# Mutational analysis of a minibinder against an Aspergillus AA1-like protein

The target was an AA1-like domain-containing protein from Aspergillus, possibly represented by just one domain.

Target sequence: MHLSSVLAVALSAPSLTNAVLFHRNPNPALTWQVSNFTYHCSPGGCVYVFSIHGAETKNTPGFTADCLIPNSGKEEEYTQCDNEQVKAKVTPAADFIRNVKVEYSWLQGVTAEFHARGQINITLTDTYFTIPVTEVSGIA

Starting 78-residue minibinder: MEIRIDFIFTDDSLEALRRELERYLDEFLREAERSGNSRINYVVRLRVKAPIDEEVMEILRDFLEKVAKKKEEIRQSQ

In silico complex, binder last:
């Protein structure tokens, strides 16, 4: 393997400084942990059951939820978990692959509302997995 | 009357996020001052599509707190 591409010999000031600012090291994303993921399928579709946990952080409240995703013809619609702040959906991505999407919502003080979202593709044999958070909306 | 300000950010550069949010806040402030109408309810909506870590969450929290504070100042100036 050759490391032949030096991306920038910066000739204009202050281009080297800008390149450093644009190449920050990856930070670990916020993640949620799914446990006890199980499924039950019939000719009409599948039901999914799992628990999910998000650890409290400085800027994000922690949560737990138990989710039951029923067999319905509306796979693209979110189902609320037993925690009303948490909703999830599970959709086919391939034969034994499922896309799991989760949204966690909370209020910040009296005036701001946050919605955080993450997703991951899993195999149906996975019973534990971690969902990275990849989108957040805020409204004030 | 309600004015909605929507912003979608998909850059994973933290410095770009800070810059765009400061510009967005400036646009909000100019719109609020230009209107001069105390009955306008400003609704600011921000969406970030990027790896979300603690630093991004802190930036978003701080930004929306600034928006909320400014909205309250506008309401009280009436």
């Amino acid at each position: 393997m050759h490391l032949s591409s030096v991306l920038a010999v910066a000739l204009s000031a202050p281009s080297l400084t800008n390149a450093v600012l644009f190449h920050r090291n990856p930070n670990p994303a916020l993640t949620w942990q799914v446990s006890n993921f199980t499924y039950h399928c019939s000719p009409g579709g599948c039901v999914y059951v799992f628990s999910i946990h998000g650890a409290e952080t400085k800027n994000t409240p922690g949560f737990t939820a138990d989710c039951l995703i029923p067999n319905s013809g509306k796979e693209e619609e979110y189902t609320q978990c037993d925690n009303e702040q948490v909703k999830a959906k599970v959709t086919p991505a391939a034969d034994f692959i499922r896309n799991v999407k989760v949204e966690y919502s909370w209020l910040q003080g009296v005036t701001a509302e946050f919605h955080a979202r993450g997703q991951i593709n899993i195999t149906l044999t996975d019973t534990y997995f971690t969902i990275p958070v990849t989108e957040v909306s805020g409204i004030a | 009357m309600e004015i909605r300000i929507d912003f979608i950010f998909t850059d994973d550069s933290l410095e770009a996020l800070r810059r765009e949010l400061e510009r967005y806040l400036d646009e909000f402030l100019r719109e609020a001052e230009r209107s001069g109408n105390s009955r306008i309810n400003y609704v600011v909506r921000l969406r970030v599509k990027a790896p979300i870590d603690e630093e991004v969450m802190e930036i978003l929290r701080d930004f929306l707190e600034k928006v909320a504070k400014k909205k309250e100042e506008i309401r009280q100036s009436q």

The site comprised the target's edge strand T134–A140, the neighbouring W106 and F114, and loops around N27–L30 and T57–T60. The binder paired its second strand with this edge and laid its second helix alongside. All structures and binding effects described here were computed, not measured. Each design was compared with the reference, the best design up to that point.

## V44L, I52L and E54N

Together, V44L, I52L and E54N gave a predicted loss. L44 lacked valine's backbone hydrogen bond to target A140, L52 stopped packing against target T134 and E135, and N54 no longer bonded to target T57. The loss could not be assigned to any one mutation.

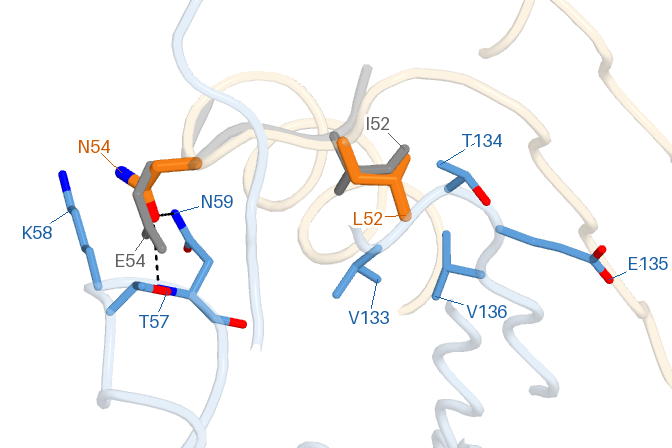
I52L and E54N near target T57–N59 and V133–V136, with the old binder overlaid on the new pose (old side chains gray, new orange, target residues blue). These views use one predicted model apiece and draw its polar contacts as dashes; the discussion ignores those that don't recur across predictions.

## I52F, E54D and K71Q

The modelled interface deteriorated with I52F, E54D and K71Q. F52 and D54 retained their predecessors' partners, but Q71 only grazed target A140, against which lysine had packed. The binder also shifted, leaving the cause uncertain.

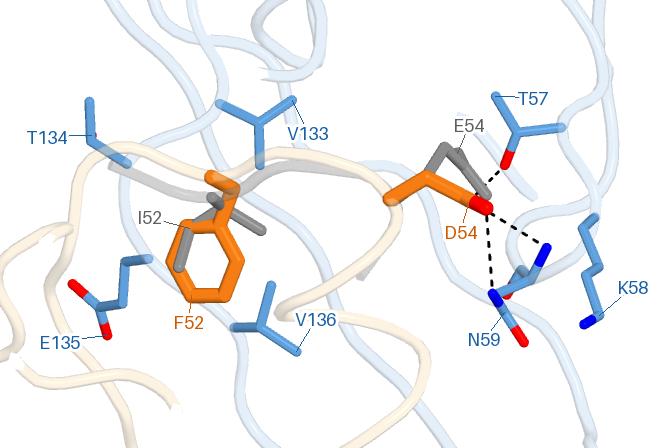
I52F and E54D near target T57–N59 and V133–V136, old binder overlaid.

## R45S, L46N and M57N

Predicted affinity was lower with R45S, L46N and M57N. The binder moved, position 45 left target I139, and position 46 lost its backbone bond to target G138. N57 hydrogen-bonded to target T60 but gave up methionine's packing against target W106, F114 and V136, probably a poor exchange.

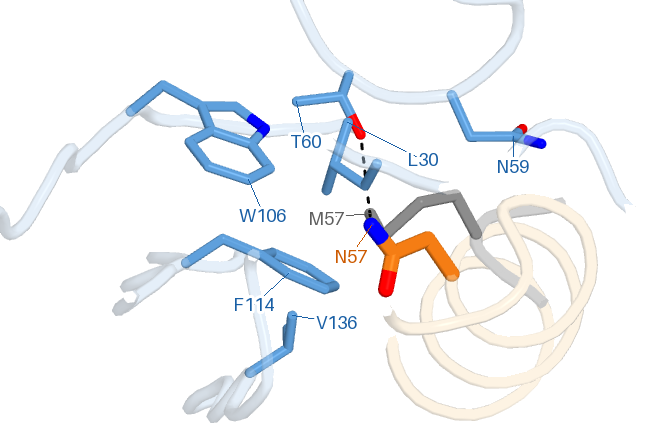
M57N with target T60, W106, F114 and V136.

## L14I

L14I was predicted to be neutral. Neither side chain made lasting contact with the target from this position in the first helix.

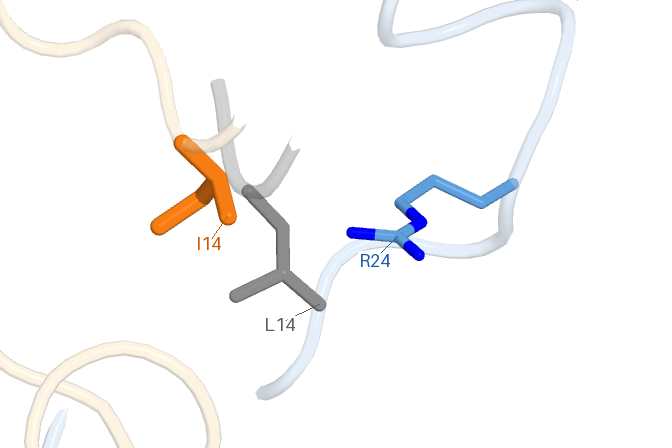
L14I with target R24.

## A50T, L60E and R61Y

A large predicted loss followed A50T, L60E and R61Y. The binder shifted, and T50 lacked the backbone bond to target T134. E60 placed a charge against the hydrophobic target V136, which was plausibly costly. Y61 reached target W106 but lost arginine's contacts with target K58 and Q108.

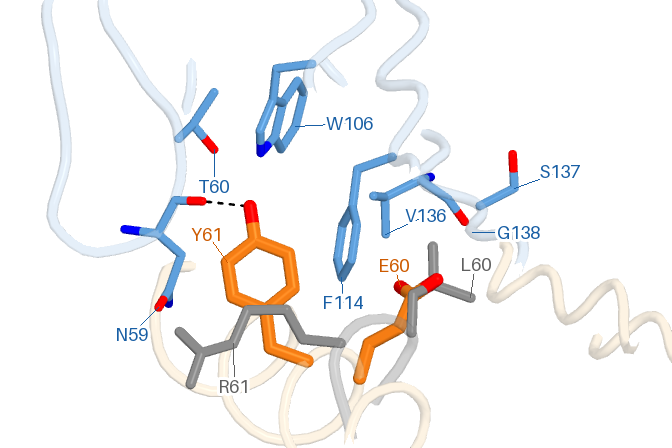
R61Y and L60E with target N59, W106, F114 and V136.

## L46I, I52L and L60D

The design carrying L46I, I52L and L60D was predicted to bind worse. I46 and L52 preserved their contacts, whereas the short, charged D60 scarcely reached target V136. The binder moved, and its M57 left target F114. Position 60 was thus the likeliest cause, although it was not tested alone.

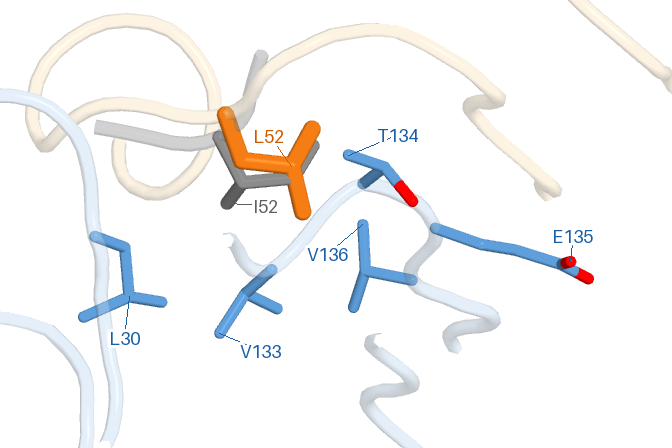
I52L with target L30 and V133–V136.

## L14F

L14F left predicted affinity essentially unchanged. The larger ring brushed target N25 and the binder shifted, but no firm contact formed at position 14.

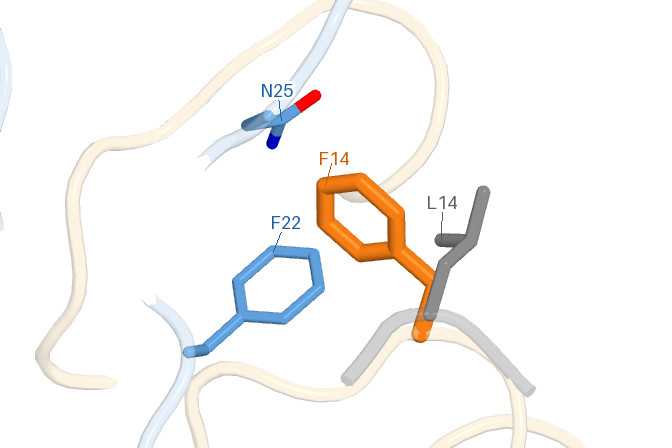
L14F with target F22 and N25, old binder overlaid.

## M57R

On its own, M57R caused a large predicted loss. Arginine packed against target L30 and V136 and hydrogen-bonded to target T57 and T60, but abandoned target W106 and F114. Binder R61 also lost contacts with target K58 and N59. As with asparagine, polar bonds apparently could not replace methionine's fit against the aromatic rings.

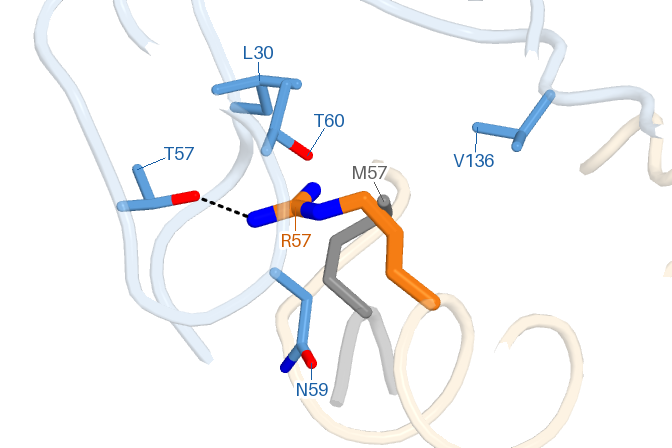
M57R with target L30, T57, T60 and V136.

## R47T

R47T was predicted to be beneficial, and this design became the reference. In a shifted pose, threonine kept the packing against target E135 and added a hydrogen bond to target S137. That bond, and threonine's preference for β-strands, probably explained the gain.

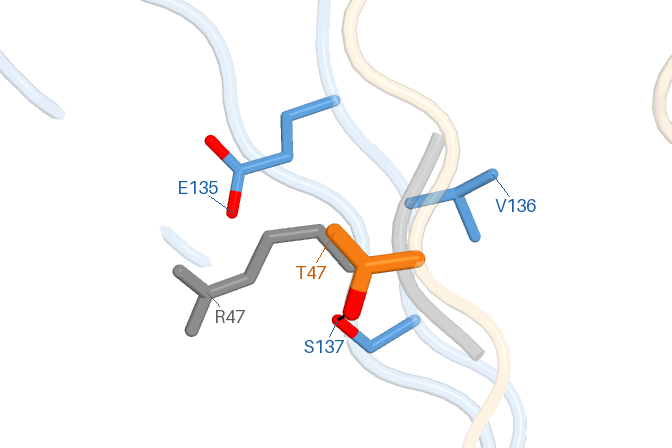
R47T with target E135, V136 and S137, old binder overlaid.

## R4Y

Predicted binding was about the same with R4Y. Neither residue engaged the target steadily from the first strand, and a hydrogen bond between binder E55 and target N27 disappeared without evident cost.

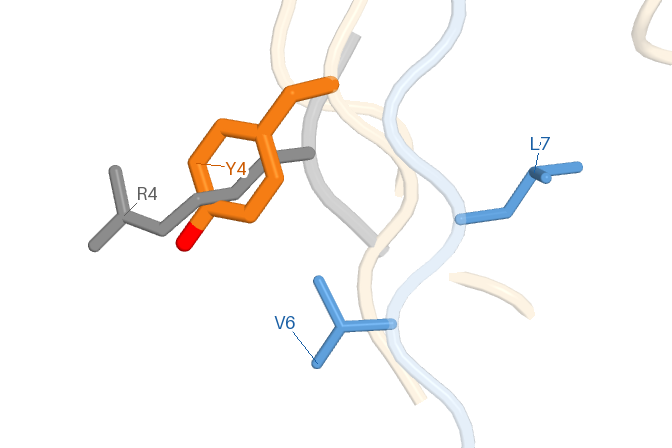
R4Y with target V6 and L7.

## S13R and I52Q

With S13R and I52Q, the modelled interface deteriorated sharply. Position 13 made no stable contact before or after. Q52 kept isoleucine's contacts, but set a polar amide among target L30, V133 and V136, while the binder shifted and its M57 left target F114. Unfavourable burial of the amide was a plausible explanation.

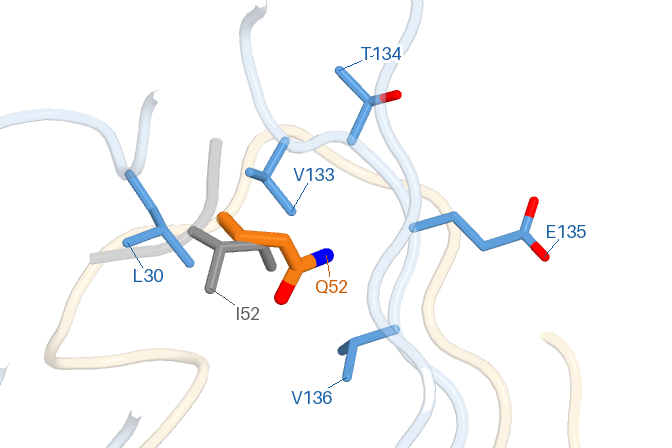
I52Q with target L30 and V133–V136.

## E54F, E55L and E58L

The combination of E54F, E55L and E58L was predicted to be neutral and was not retained. The glutamates' side-chain hydrogen bonds to target N27, T57 and N59, and the salt bridge to target K58, gave way to packing against N27, K58 and N59. These loops seemed to accept either kind of contact.

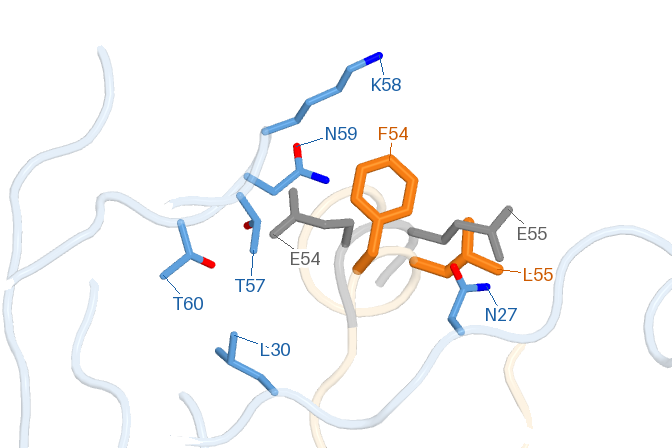
E54F and E55L with target N27, L30 and T57–T60.

## E58D

E58D produced no clear predicted gain or loss, and the reference stood. The shorter acid kept the salt bridge to target K58 and added a hydrogen bond to target N59, perhaps too exposed to water to contribute much.

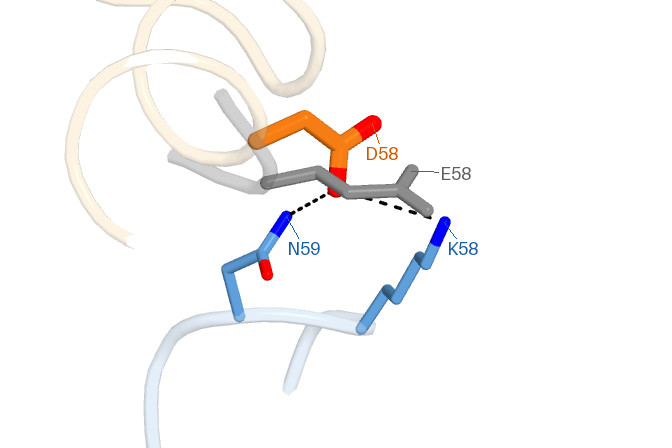
E58D with target K58 and N59.

## D53N and L64I

The modelled interface improved with D53N and L64I, and both were carried forward. N53 packed against target N27 as aspartate had. I64 stayed on target F114 and G138 but exchanged target A140 for I139. Binder L60 gained contact with F114, while binder M57 lost it and binder A68 left target T111. Better hydrophobic packing was possible, but the two mutations were not separated.

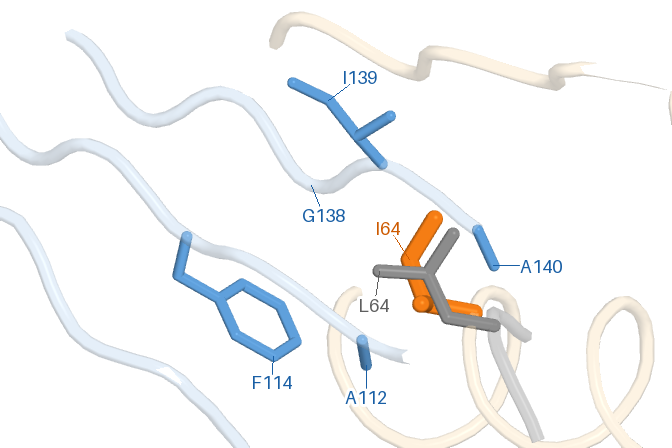
L64I with target F114 and G138–A140.

## L46Y and I52M

L46Y and I52M were jointly predicted to be deleterious. Both kept their backbone bonds, and they added packing against target G138 and L30, respectively. Binder R61 moved from target F114 to Q108, but the contacts offered no clear explanation for the loss.

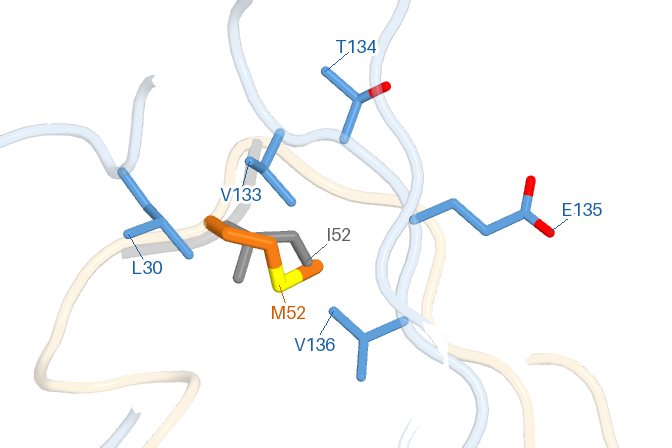
I52M with target L30 and V133–V136.

## V43Q, E54D and R61Q

Predicted affinity was lower for V43Q, E54D and R61Q. Q43 packed against target I139, which valine had only brushed. D54 kept its hydrogen bond to target T57 but lost target L30 and some bonding to N59. Q61 remained on target F114 and gained a bond to target Q108. Binder R45 also approached the like-charged target R117.

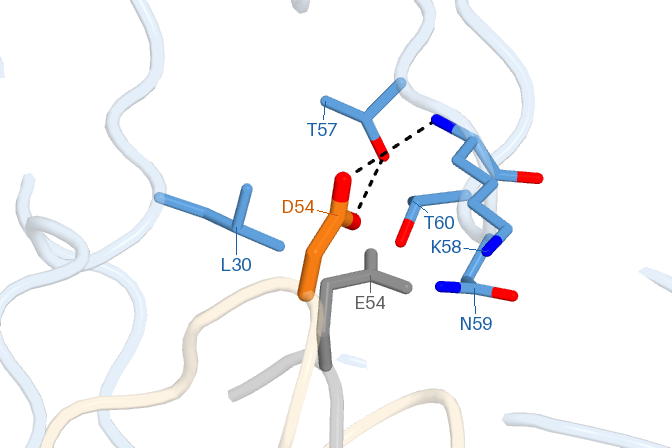
E54D with target L30 and T57–T60.

## A50M, E54D and R61Q

A50M, E54D and R61Q gave a predicted gain and formed the new reference. M50 simply kept alanine's backbone bond to target T134. D54 bonded to target T57 and N59, and Q61 again contacted target N59, Q108 and F114. Because the preceding design shared E54D and R61Q, the difference lay in adding A50M, keeping V43, or both. The contacts did not reveal which, and binder R45 still lay near target R117.

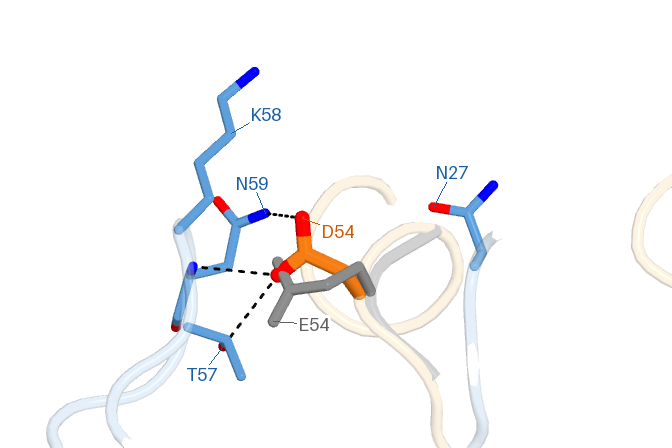
E54D with target N27 and T57–N59, old binder overlaid.

## The resulting complex

The best design carried R47T, A50M, D53N, E54D, R61Q and L64I. It was predicted to bind far better than the starting minibinder, with a confidently modelled interface in which binder E20 and Y24 also packed against target L11 and A8.

Final sequence: MEIRIDFIFTDDSLEALRRELERYLDEFLREAERSGNSRINYVVRLTVKMPINDEVMEILQDFIEKVAKKKEEIRQSQ

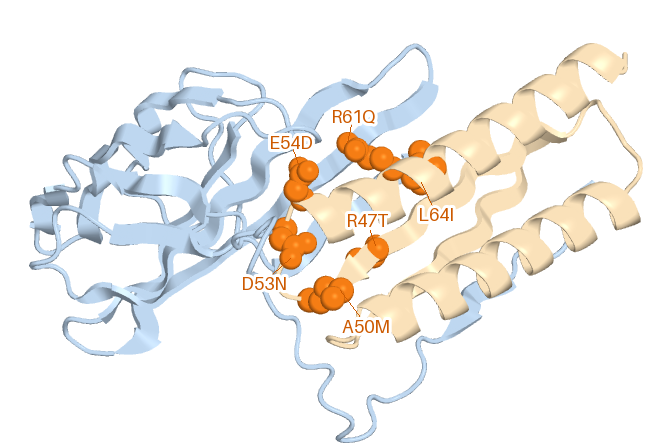
The whole final complex, with the target pale blue, the binder pale orange and side chains that differ from the start as orange spheres.

## What the target wants from a binder

The predictions favoured an unbroken strand pairing, with the backbone of binder positions 44, 46, 48 and 50 bonded to target A140, G138, V136 and T134. Along this strand, threonine at 47, within reach of target S137, was the only individually demonstrated gain.

Beside the strand, the models favoured hydrophobic binder residues: isoleucine at 52 against target V133–V136, methionine at 57 against target W106 and V136, leucine at 60 against target F114 and V136, and isoleucine at 64 against target F114, G138 and I139. Every design that replaced I52 was predicted to bind worse, though each also carried other mutations.

The target loops were more permissive. The best model placed binder N53 at target N27, and binder D54 and Q61 in hydrogen bonds with target T57, N59 and Q108, but none of these was shown to help alone. Substitutions at binder positions 4, 14 and 58 made little predicted difference. Above all, the predictions argued against breaking the strand pairing or placing polar or charged side chains at binder positions 52, 57 and 60, even where they formed new hydrogen bonds.